# Reading an Interface: A Minibinder on a LysR Family Transcriptional Regulator

Target, a LysR family transcriptional regulator from Streptomyces: MELRSLRHFSALAETLNFRVAAEHLHLTQPALTRSIAALERELGVQLFDRDKRHVALTADGAELLERAGEVLADAERLPPPPRG

Starting binder, a 92-residue minibinder: NSRRNFRQPLPRKELKKLKKFARKNARRFKALRKALKKAGASPDYIQMADNIIHILESLVAAKGITNAESSYVKRVSPILFRYLSKKLKAAQ

This is the structural model for those sequences.
Amino acid sequence: MELRSLRHFSALAETLNFRVAAEHLHLTQPALTRSIAALERELGVQLFDRDKRHVALTADGAELLERAGEVLADAERLPPPPRG
Amino acid sequence: NSRRNFRQPLPRKELKKLKKFARKNARRFKALRKALKKAGASPDYIQMADNIIHILESLVAAKGITNAESSYVKRVSPILFRYLSKKLKAAQ
């Protein structure tokens, strides 16, 4: 599971709108949708409950978000990569 | 393992407090959504309000809520409320 996938997931969990999340991430909506679906498939769980009207985080999604916060915070302790 | 507390349901007293928080914030987001619609704000901001209202109302109706779900709504509700309030101000 890549840090990029966790960042995509976190942005959607906090905005609850695919278009706004995609804009913040500099992605297209289809690219964000594919990234979320791939993460759900990798983990074997549904992270968002999407009906025709709503995007909502599932209980499994809420758990992942708390765990992702820990992982992403640990990654920030690493030195920044060289520019090049 | 040390991570199972995320899945544990809230005790009855904490569940009652969280449901009170959820009812209050659902009312606040409903008022904000009404103002956003009146101001002609983007449908995306209306959808964001709709989605958090749906989440909060679902939690009010739930028989049990996990620690992770509680943590999520307590953190995200004020962030999202502030974000949409700024969008309202920009639309006025």
């Amino acid at each position: 599971m890549e840090l990029r996938s966790l960042r995509h997931f976190s942005a959607l969990a906090e905005t609850l709108n695919f278009r706004v999340a995609a804009e913040h991430l500099h992605l297209t909506q289809p690219a964000l949708t594919r990234s979320i679906a791939a993460l759900e498939r990798e983990l074997g769980v549904q992270l968002f409950d999407r009906d025709k009207r709503h995007v909502a985080l599932t209980a499994d999604g809420a758990e992942l978000l708390e765990r992702a916060g820990e992982v992403l915070a640990d990654a920030e302790r690493l030195p920044p990569p060289p520019r090049g | 393992n040390s991570r199972r507390n995320f899945r544990q349901p809230l005790p009855r007293k904490e569940l009652k407090k969280l449901k009170k928080f959820a009812r209050k914030n659902a009312r606040r987001f409903k008022a904000l959504r009404k103002a956003l619609k009146k101001a002609g704000a983007s449908p995306d901001y209306i959808q964001m309000a709709d989605n958090i209202i749906h989440i909060l109302e679902s939690l009010v109706a739930a028989k049990g809520i996990t620690n992770a779900e509680s943590s999520y709504v307590k953190r995200v509700s004020p962030i999202l409320f502030r974000y949409l309030s700024k969008k309202l101000k920009a639309a006025q």

Every structure and outcome below is computed by a structure prediction model, and none has been tested in the laboratory.

## Helices 2 and 3 against target N17, R19 and L65

The starting design takes four mutations, R3F/F6R/D44H/M48D, two in the binder's N-terminal loop and two on its helix 2. What becomes of predicted binding?

Result: Predicted binding is greatly reduced, and the starting design remains the best design so far. The model no longer finds a binding pose it trusts. Before, binder D44 forms a salt bridge with target R19 and hydrogen bonds to target N17, while M48 packs against target T15, N17 and V20. F6 packs on target E63, E66 and R67; R3 has no steady contact. Histidine probably cannot replace the negative charge that D44 offers R19, but four mutations together leave the blame unassigned.

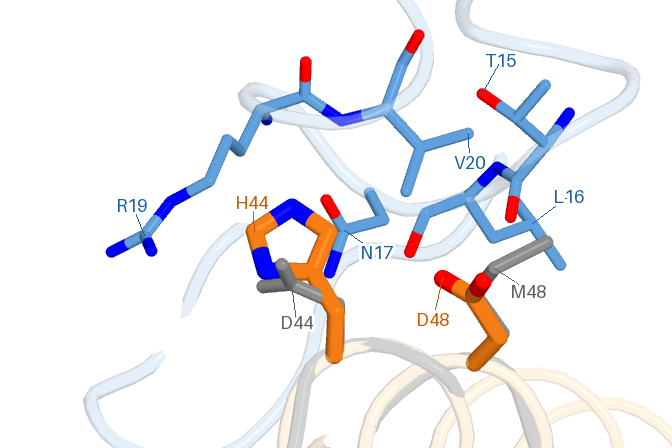
D44H and M48D laid onto the earlier design's pose, near target T15, L16, N17, R19 and V20, with the old side chains gray, the new ones orange and the target's residues blue. The close-ups each come from a single predicted structure, whose polar contacts are dashed; the description keeps to bonds found in a majority of the models.

Y72T/V76I changes two residues on the binder's helix 3. Does the smaller, still polar threonine serve as well as tyrosine?

Result: No, the modelled interaction gets weaker, and the best design so far is kept. Y72 reaches the backbone of target A13 with a side-chain hydrogen bond and packs on A13, L57 and L65. T72 bonds to the backbone of target A62 instead and packs only on A62 and L65. At position 76, packing on target E14 gives way to light contact with A13, L16 and L65. Threonine's smaller size likely leaves more of the target uncovered.

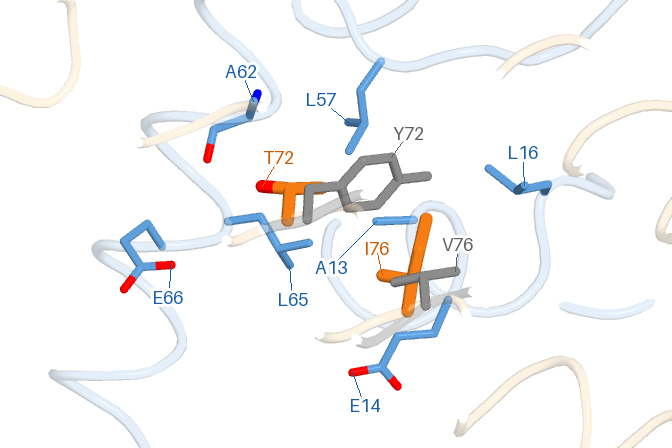
Y72T and V76I beside target A13, E14, L16, L57, A62, L65 and E66.

D44W/Y83F places a large aromatic residue on helix 2 and removes a hydroxyl group from helix 3. How does this variant compare with the best design so far?

Result: Its predicted affinity falls sharply, and the mutations are dropped. No dependable pose is predicted. The lost D44 contacts are the salt bridge with target R19, the hydrogen bonds to N17 and the packing on N17, R19 and V20. Y83 had packed on target H24. Tryptophan is big but uncharged, so it probably cannot satisfy R19 as aspartate does, though the pair of mutations does not prove it.

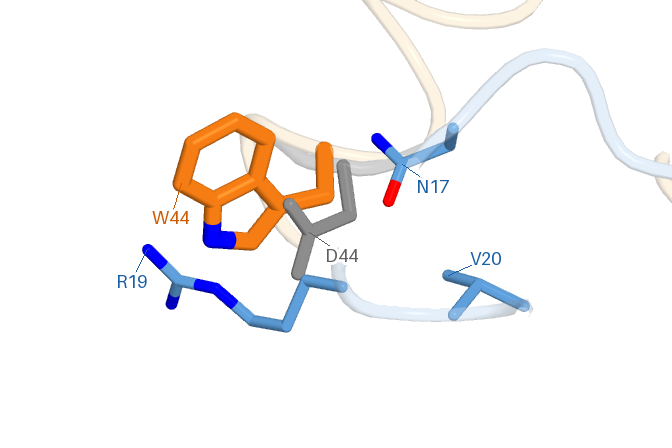
D44W laid onto the earlier design's pose, near target N17, R19 and V20.

## The N-terminal loop at target E66 and helix 2 at target H54 and D49

F6R/H54Y swaps an aromatic residue for a charged one in the loop, and histidine for tyrosine on helix 2. Is the exchange expected to enhance or reduce affinity?

Result: It is expected to enhance affinity, and both mutations are carried forward in a new best design so far. R6 keeps F6's packing on target E63, E66 and R67 and adds salt bridges with E66 and E70. Binder Y54 still packs on the target's own H54 and now also on A56. Arginine's positive charge plausibly suits this acidic patch, but the two mutations' shares cannot be separated.

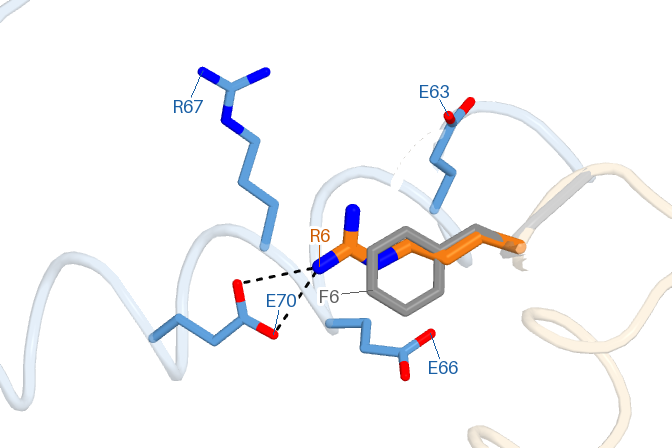
F6R beside target E63, E66, R67 and E70.

K20R/Q47N/S58R/V76T touches all three helices: K20 on helix 1, Q47 and S58 on helix 2, V76 on helix 3. What does the model make of it?

Result: Predicted binding is improved again, and all four mutations join the best design so far. R58 gains a salt bridge with target D49 and a side-chain hydrogen bond to the backbone of L57, where S58 had no steady contact. N47 keeps the hydrogen bond to target N17. T76 touches E14 only lightly, position 20 stays clear of the target, and D44 loses its side-chain hydrogen bond to N17 while keeping the backbone one. The new charge pair at R58 is a likely contributor, not an isolated cause.

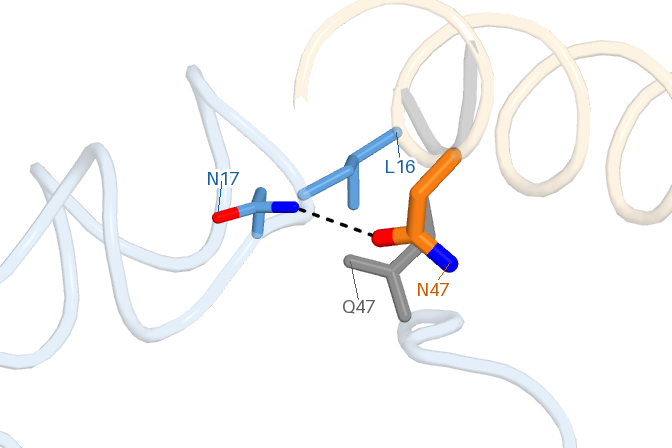
Q47N beside target L16 and N17.

Y54H/L80F returns position 54 on helix 2 to histidine and enlarges a residue on helix 3. Where does predicted affinity go?

Result: It falls a long way, so the best design so far keeps Y54 and L80. H54 on the binder still packs on the target's H54 but loses A56. F80 actually gains, packing on target E14, T15 and L16 where L80 made only slight contact. Y83 lets go of target H24. Histidine's smaller, more polar ring may suit A56 less well, yet these contacts do not fully explain so large a drop.

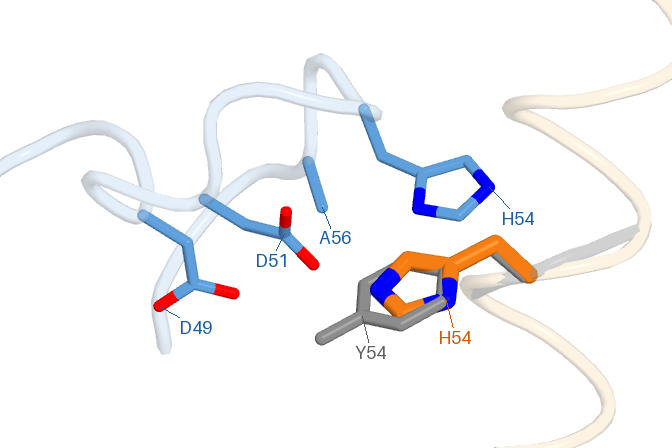
Y54H beside target D49, D51, H54 and A56.

R7P/D44I/E69R/L80K alters one loop residue, one on helix 2 and two on helix 3. Can the interface absorb it?

Result: In the model it cannot: predicted binding is far lower, no reliable pose appears, and none of the four is kept. The contacts at stake are R7's salt bridge with and packing on target E63, D44's salt bridge with R19 and its contacts with N17 and V20, E69's packing on A59, and L80's light touch on E14, T15 and L16. Proline and isoleucine carry no charge, so two salt bridges probably go unreplaced.

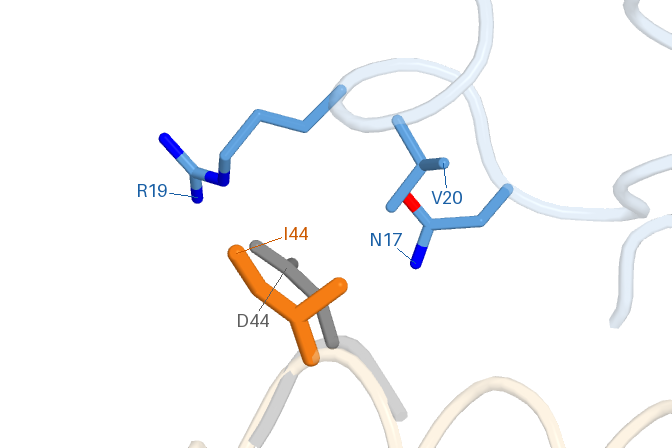
D44I laid onto the earlier design's pose, near target N17, R19 and V20.

## The middle of helix 2 at target L16 and its neighbors

R3Q/R7Q/I52L/R58Y includes two loop glutamines, a leucine for isoleucine and a tyrosine for arginine on helix 2. Is it an improvement?

Result: The modelled interaction gets much weaker, and the best design so far stands. Q7 hydrogen-bonds to target E63, but the salt bridge and packing of R7 are gone. Y58 has no steady contact, whereas R58 pairs with target D49 and bonds to the L57 backbone. L52 packs on target L16 just as I52 does, and position 3 contacts nothing steadily in either design. The likeliest cost is the loss of two positive charges facing acidic residues.

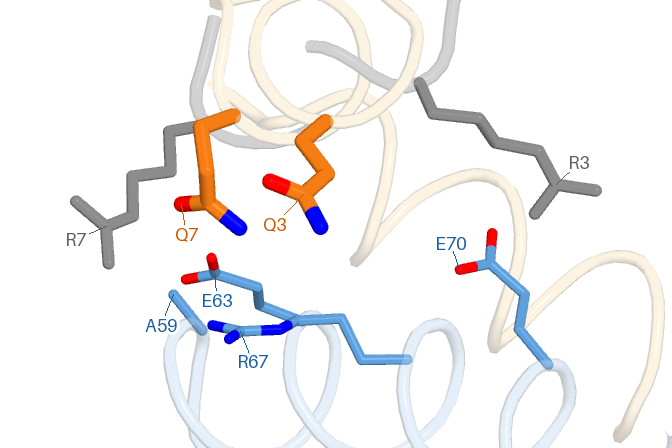
R7Q and R3Q near target A59, E63, R67 and E70.

R3H/M48L/N51S/I52A changes three neighboring contact residues on helix 2 and one residue in the loop. What is the predicted effect?

Result: A severe loss of predicted affinity, with no pose the model can stand behind; nothing is carried forward. N51 normally bonds through its side chain to the backbone of target L16 and V55 and packs on L16, H54 and V55. M48 covers target T15, N17 and V20, and I52 packs on L16. Serine and alanine are smaller than the residues they replace and may leave gaps here, though the combination hides which change matters most.

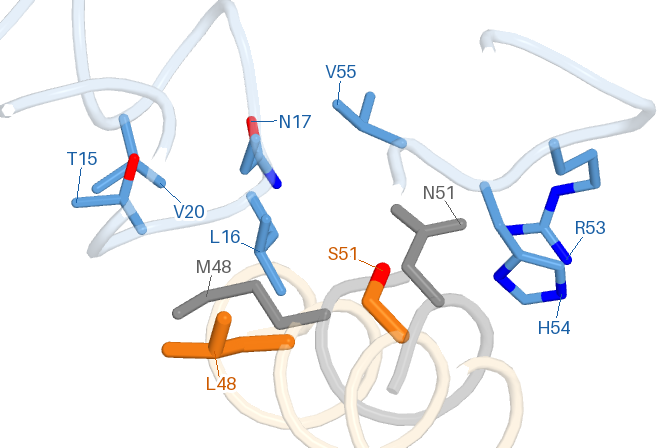
N51S and M48L near target T15, L16, N17, V20, R53, H54 and V55.

D44R/R58Q/Y72N/Y83K spreads polar and charged replacements over helices 2 and 3. Does predicted binding hold?

Result: It is heavily reduced, the model gives no trustworthy pose, and the best design so far is unchanged. D44 had paired with target R19, R58 with D49; Y72 had bonded to the backbone of A13 and packed on L57 and L65; Y83 had packed on H24. An arginine at 44 would bring positive charge toward the already positive R19, a probable source of repulsion, but not one this variant can isolate.

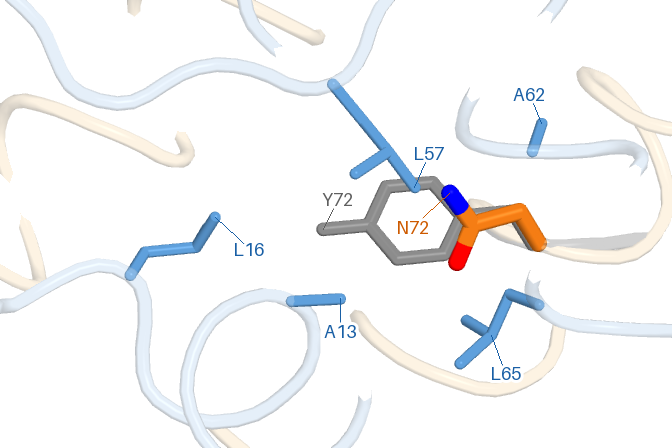
Y72N laid onto the earlier design's pose, near target A13, L16, L57, A62 and L65.

R3W/R6V/R7Q/D50T rewrites three arginines in the loop and one aspartate on helix 2. Which way does the prediction move?

Result: Sharply down, without a credible pose, so the arginines and D50 stay. R6 packs on target E63, E66 and R67 and forms salt bridges with E66 and E70, despite lying close to the like-charged R67. R7 pairs with E63. D50 only grazes target H54, and R3 has no steady contact. Removing positive charge opposite three glutamates is the plausible weakness.

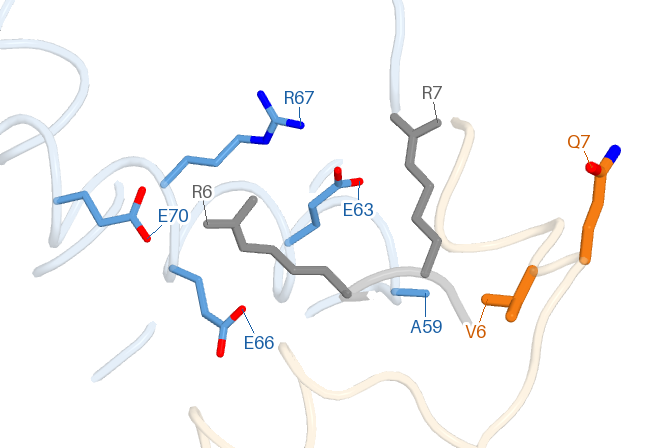
R6V and R7Q laid onto the earlier design's pose, near target A59, E63, E66, R67 and E70.

R7V/N51Q/Y54D/R58Q combines a loop mutation with three along helix 2. Can glutamine at 51 do the work of asparagine?

Result: Not in this company: predicted binding is far weaker, the binder sits in a different pose, and the variant is set aside. Q51 bonds to the backbone of target T15 and packs on L16, giving up V55 and H54. V7, D54 and Q58 make no steady contact, so the links to E63, H54, A56, D49 and L57 disappear. Glutamine's extra length may disturb the fit, but the shifted pose prevents a clean comparison.

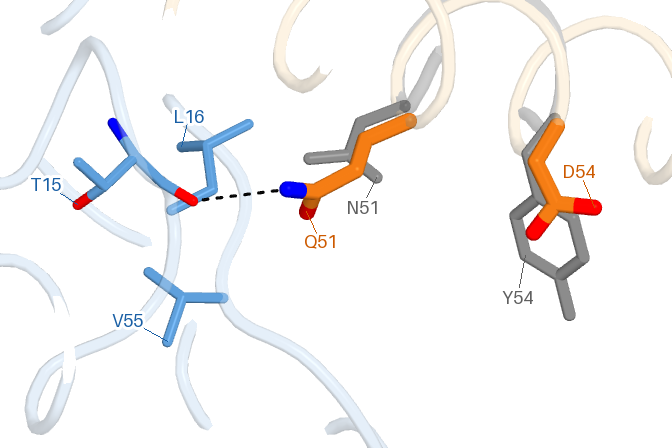
N51Q and Y54D, with the old binder laid onto the new pose, near target T15, L16 and V55.

## The loop and helix 2 revisited, with helix 3 at target E63 and H24

R6F/R58S puts the starting design's residues back at two positions, one in the loop and one on helix 2. What is the predicted price or gain?

Result: There is a large price in predicted affinity, and both arginines remain. F6 still packs on target E63, E66 and R67 but has no salt bridges with E66 and E70. S58 loses D49 and the L57 backbone, and D44 no longer packs on N17. The missing positive charges are a reasonable explanation for the pair, without showing which arginine counts more.

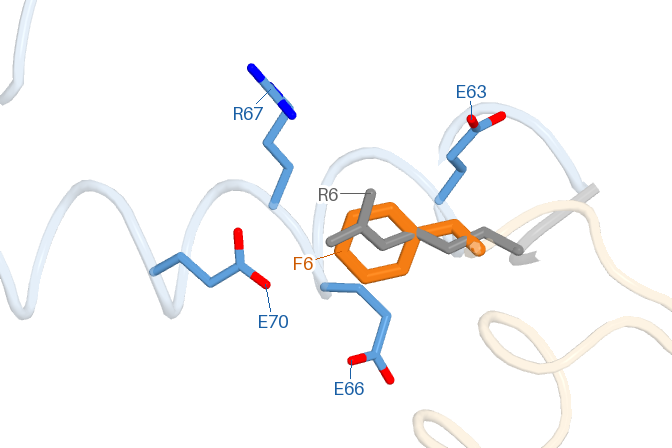
R6F beside target E63, E66, R67 and E70.

R6K/M48Y/Y54N/S71N keeps the charge at 6 but changes side-chain shape there, at two helix 2 positions and at one on helix 3. Is the interface expected to tolerate it?

Result: It is not; predicted binding drops steeply, no pose earns confidence, and the best design so far is retained. M48 had packed on target T15, N17 and V20, and Y54 on H54 and A56. R6 had paired with E66 and E70, while S71 scarcely met E66. Since lysine preserves the charge, the trouble may lie elsewhere, perhaps in asparagine's lack of an aromatic ring at 54.

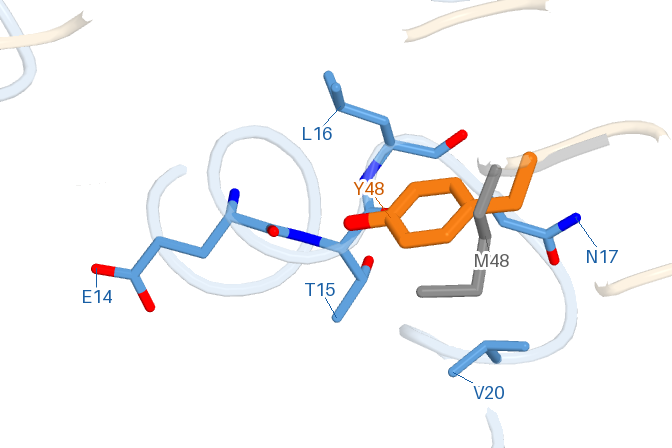
M48Y laid onto the earlier design's pose, near target E14, T15, L16, N17 and V20.

N47D/R58P/A68S/E69L works on helix 2 and on the start of helix 3's contact face. Do its contacts add up to a better design?

Result: They do not, as predicted binding is reduced, though less drastically than in many variants, and nothing is kept. D47 preserves the hydrogen bond to target N17. S68 still packs on A62 and E63 and adds a hydrogen bond to E66, and Y72 gains packing on A13. Against that, P58 loses D49 and L57, and L69 trades packing on A59 for a slight touch on A62. Losing the charge pair at 58 may outweigh the gains.

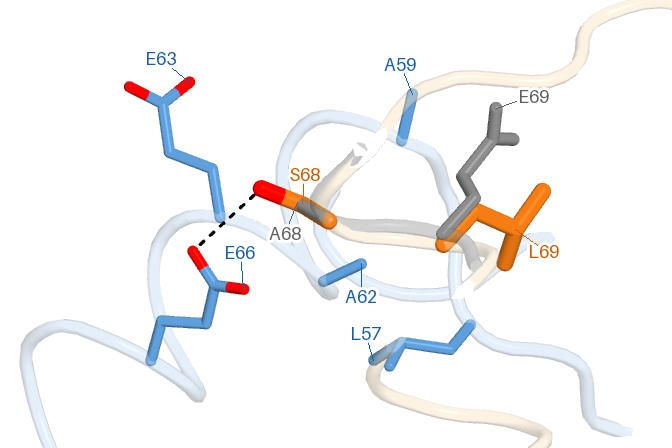
A68S and E69L near target L57, A59, A62, E63 and E66.

R6L/I55T/R58S/V60A removes two arginines and shrinks two helix 2 residues. How far does the prediction shift?

Result: Hardly at all; predicted affinity is about level, and without a gain the best design so far stays. L6 keeps the packing on target E63, E66 and R67 but not the salt bridges. T55 only brushes L16 and A56, S58 has no steady contact, D44 stops packing on N17, and position 60 contacts nothing before or after. Meanwhile binder R75 gains a salt bridge with E66, which may compensate in part for the lost charges.

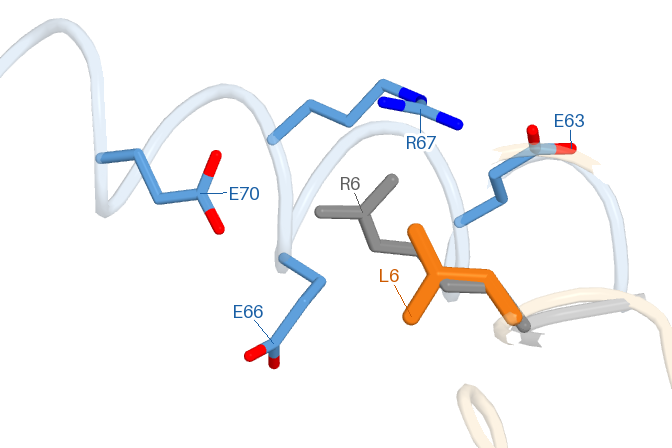
R6L beside target E63, E66, R67 and E70.

N51R/A68D introduces one positive residue on helix 2 and one negative residue on helix 3. What follows?

Result: Predicted binding collapses, with no pose to rely on, and N51 and A68 are retained. N51's hydrogen bonds to the backbone of target L16 and V55 are at stake, as is A68's packing on A62 and E63. Aspartate at 68 would probably repel the nearby E63, but the larger, charged arginine at 51 could be equally to blame.

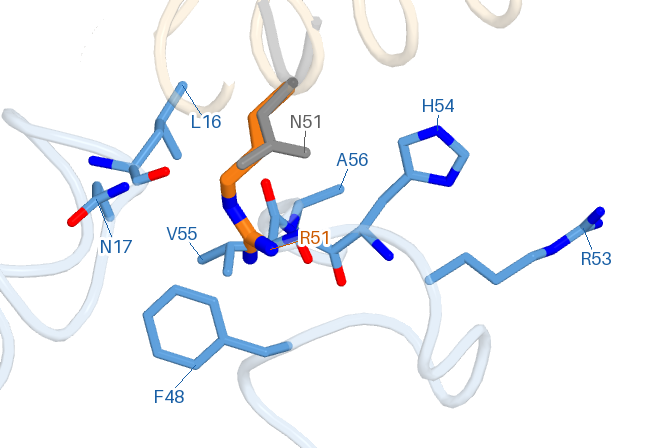
N51R laid onto the earlier design's pose, near target L16, N17, F48, R53, H54, V55 and A56.

Y54F/Y83D removes a hydroxyl group on helix 2 and replaces an aromatic residue on helix 3. Does the model notice?

Result: Barely, since predicted binding is essentially unchanged and the best design so far is not replaced. F54 packs on target H54 and A56 as Y54 does. D83 loses the contact with target H24. The aromatic ring at 54 seems to matter more than its hydroxyl, and the H24 contact appears to add little.

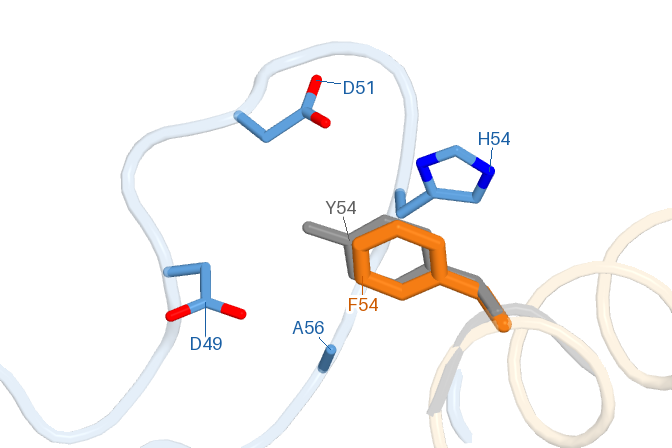
Y54F beside target D49, D51, H54 and A56.

## The whole interface

The overall best is the starting design with F6R/H54Y and K20R/Q47N/S58R/V76T. Its predicted binding is far better than the start's, and its modelled interface is confident.

Best design: NSRRNRRQPLPRKELKKLKRFARKNARRFKALRKALKKAGASPDYINMADNIIYILERLVAAKGITNAESSYVKRTSPILFRYLSKKLKAAQ

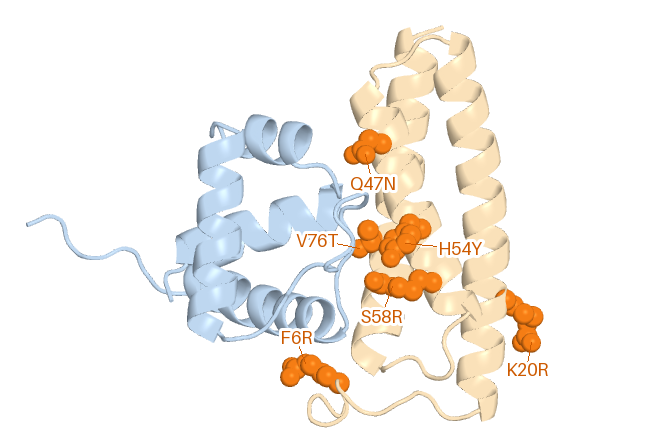
The whole final complex, with the target pale blue, the binder pale orange and the side chains that differ from the start shown as orange spheres.

## What this target wants from a binder

The predictions favor a negative residue at binder position 44, facing target R19 and N17. Histidine, tryptophan, isoleucine and arginine there all belong to variants that lose their pose, though always alongside other mutations.

Along helix 2, they favor asparagine at 51, bonding to the backbone of target L16 and V55, with methionine at 48 beside it. No substitute tried at either position comes through, but none was tried alone. Position 54 suits a tyrosine or phenylalanine ring against target H54 and A56; histidine looks weaker there, though it was tested only in pairs. Position 47 needs a polar side chain for N17; asparagine, glutamine and aspartate all make that bond.

The acidic patch of target E63, E66 and E70 calls for positive charge, from arginine at 6 and 7. Arginine at 58 similarly answers D49. This lesson keeps some doubt, because one variant without the arginines at 6 and 58 holds level while R75 pairs with E66.

On helix 3, tyrosine at 72 is favored for reaching A13, L57 and L65, and a small, uncharged residue looks safer at 68. Position 83 appears forgiving. What to avoid, as far as these combined mutations can show, is loss of the negative charge at 44, added negative charge near the glutamates, and small or acidic replacements at 54.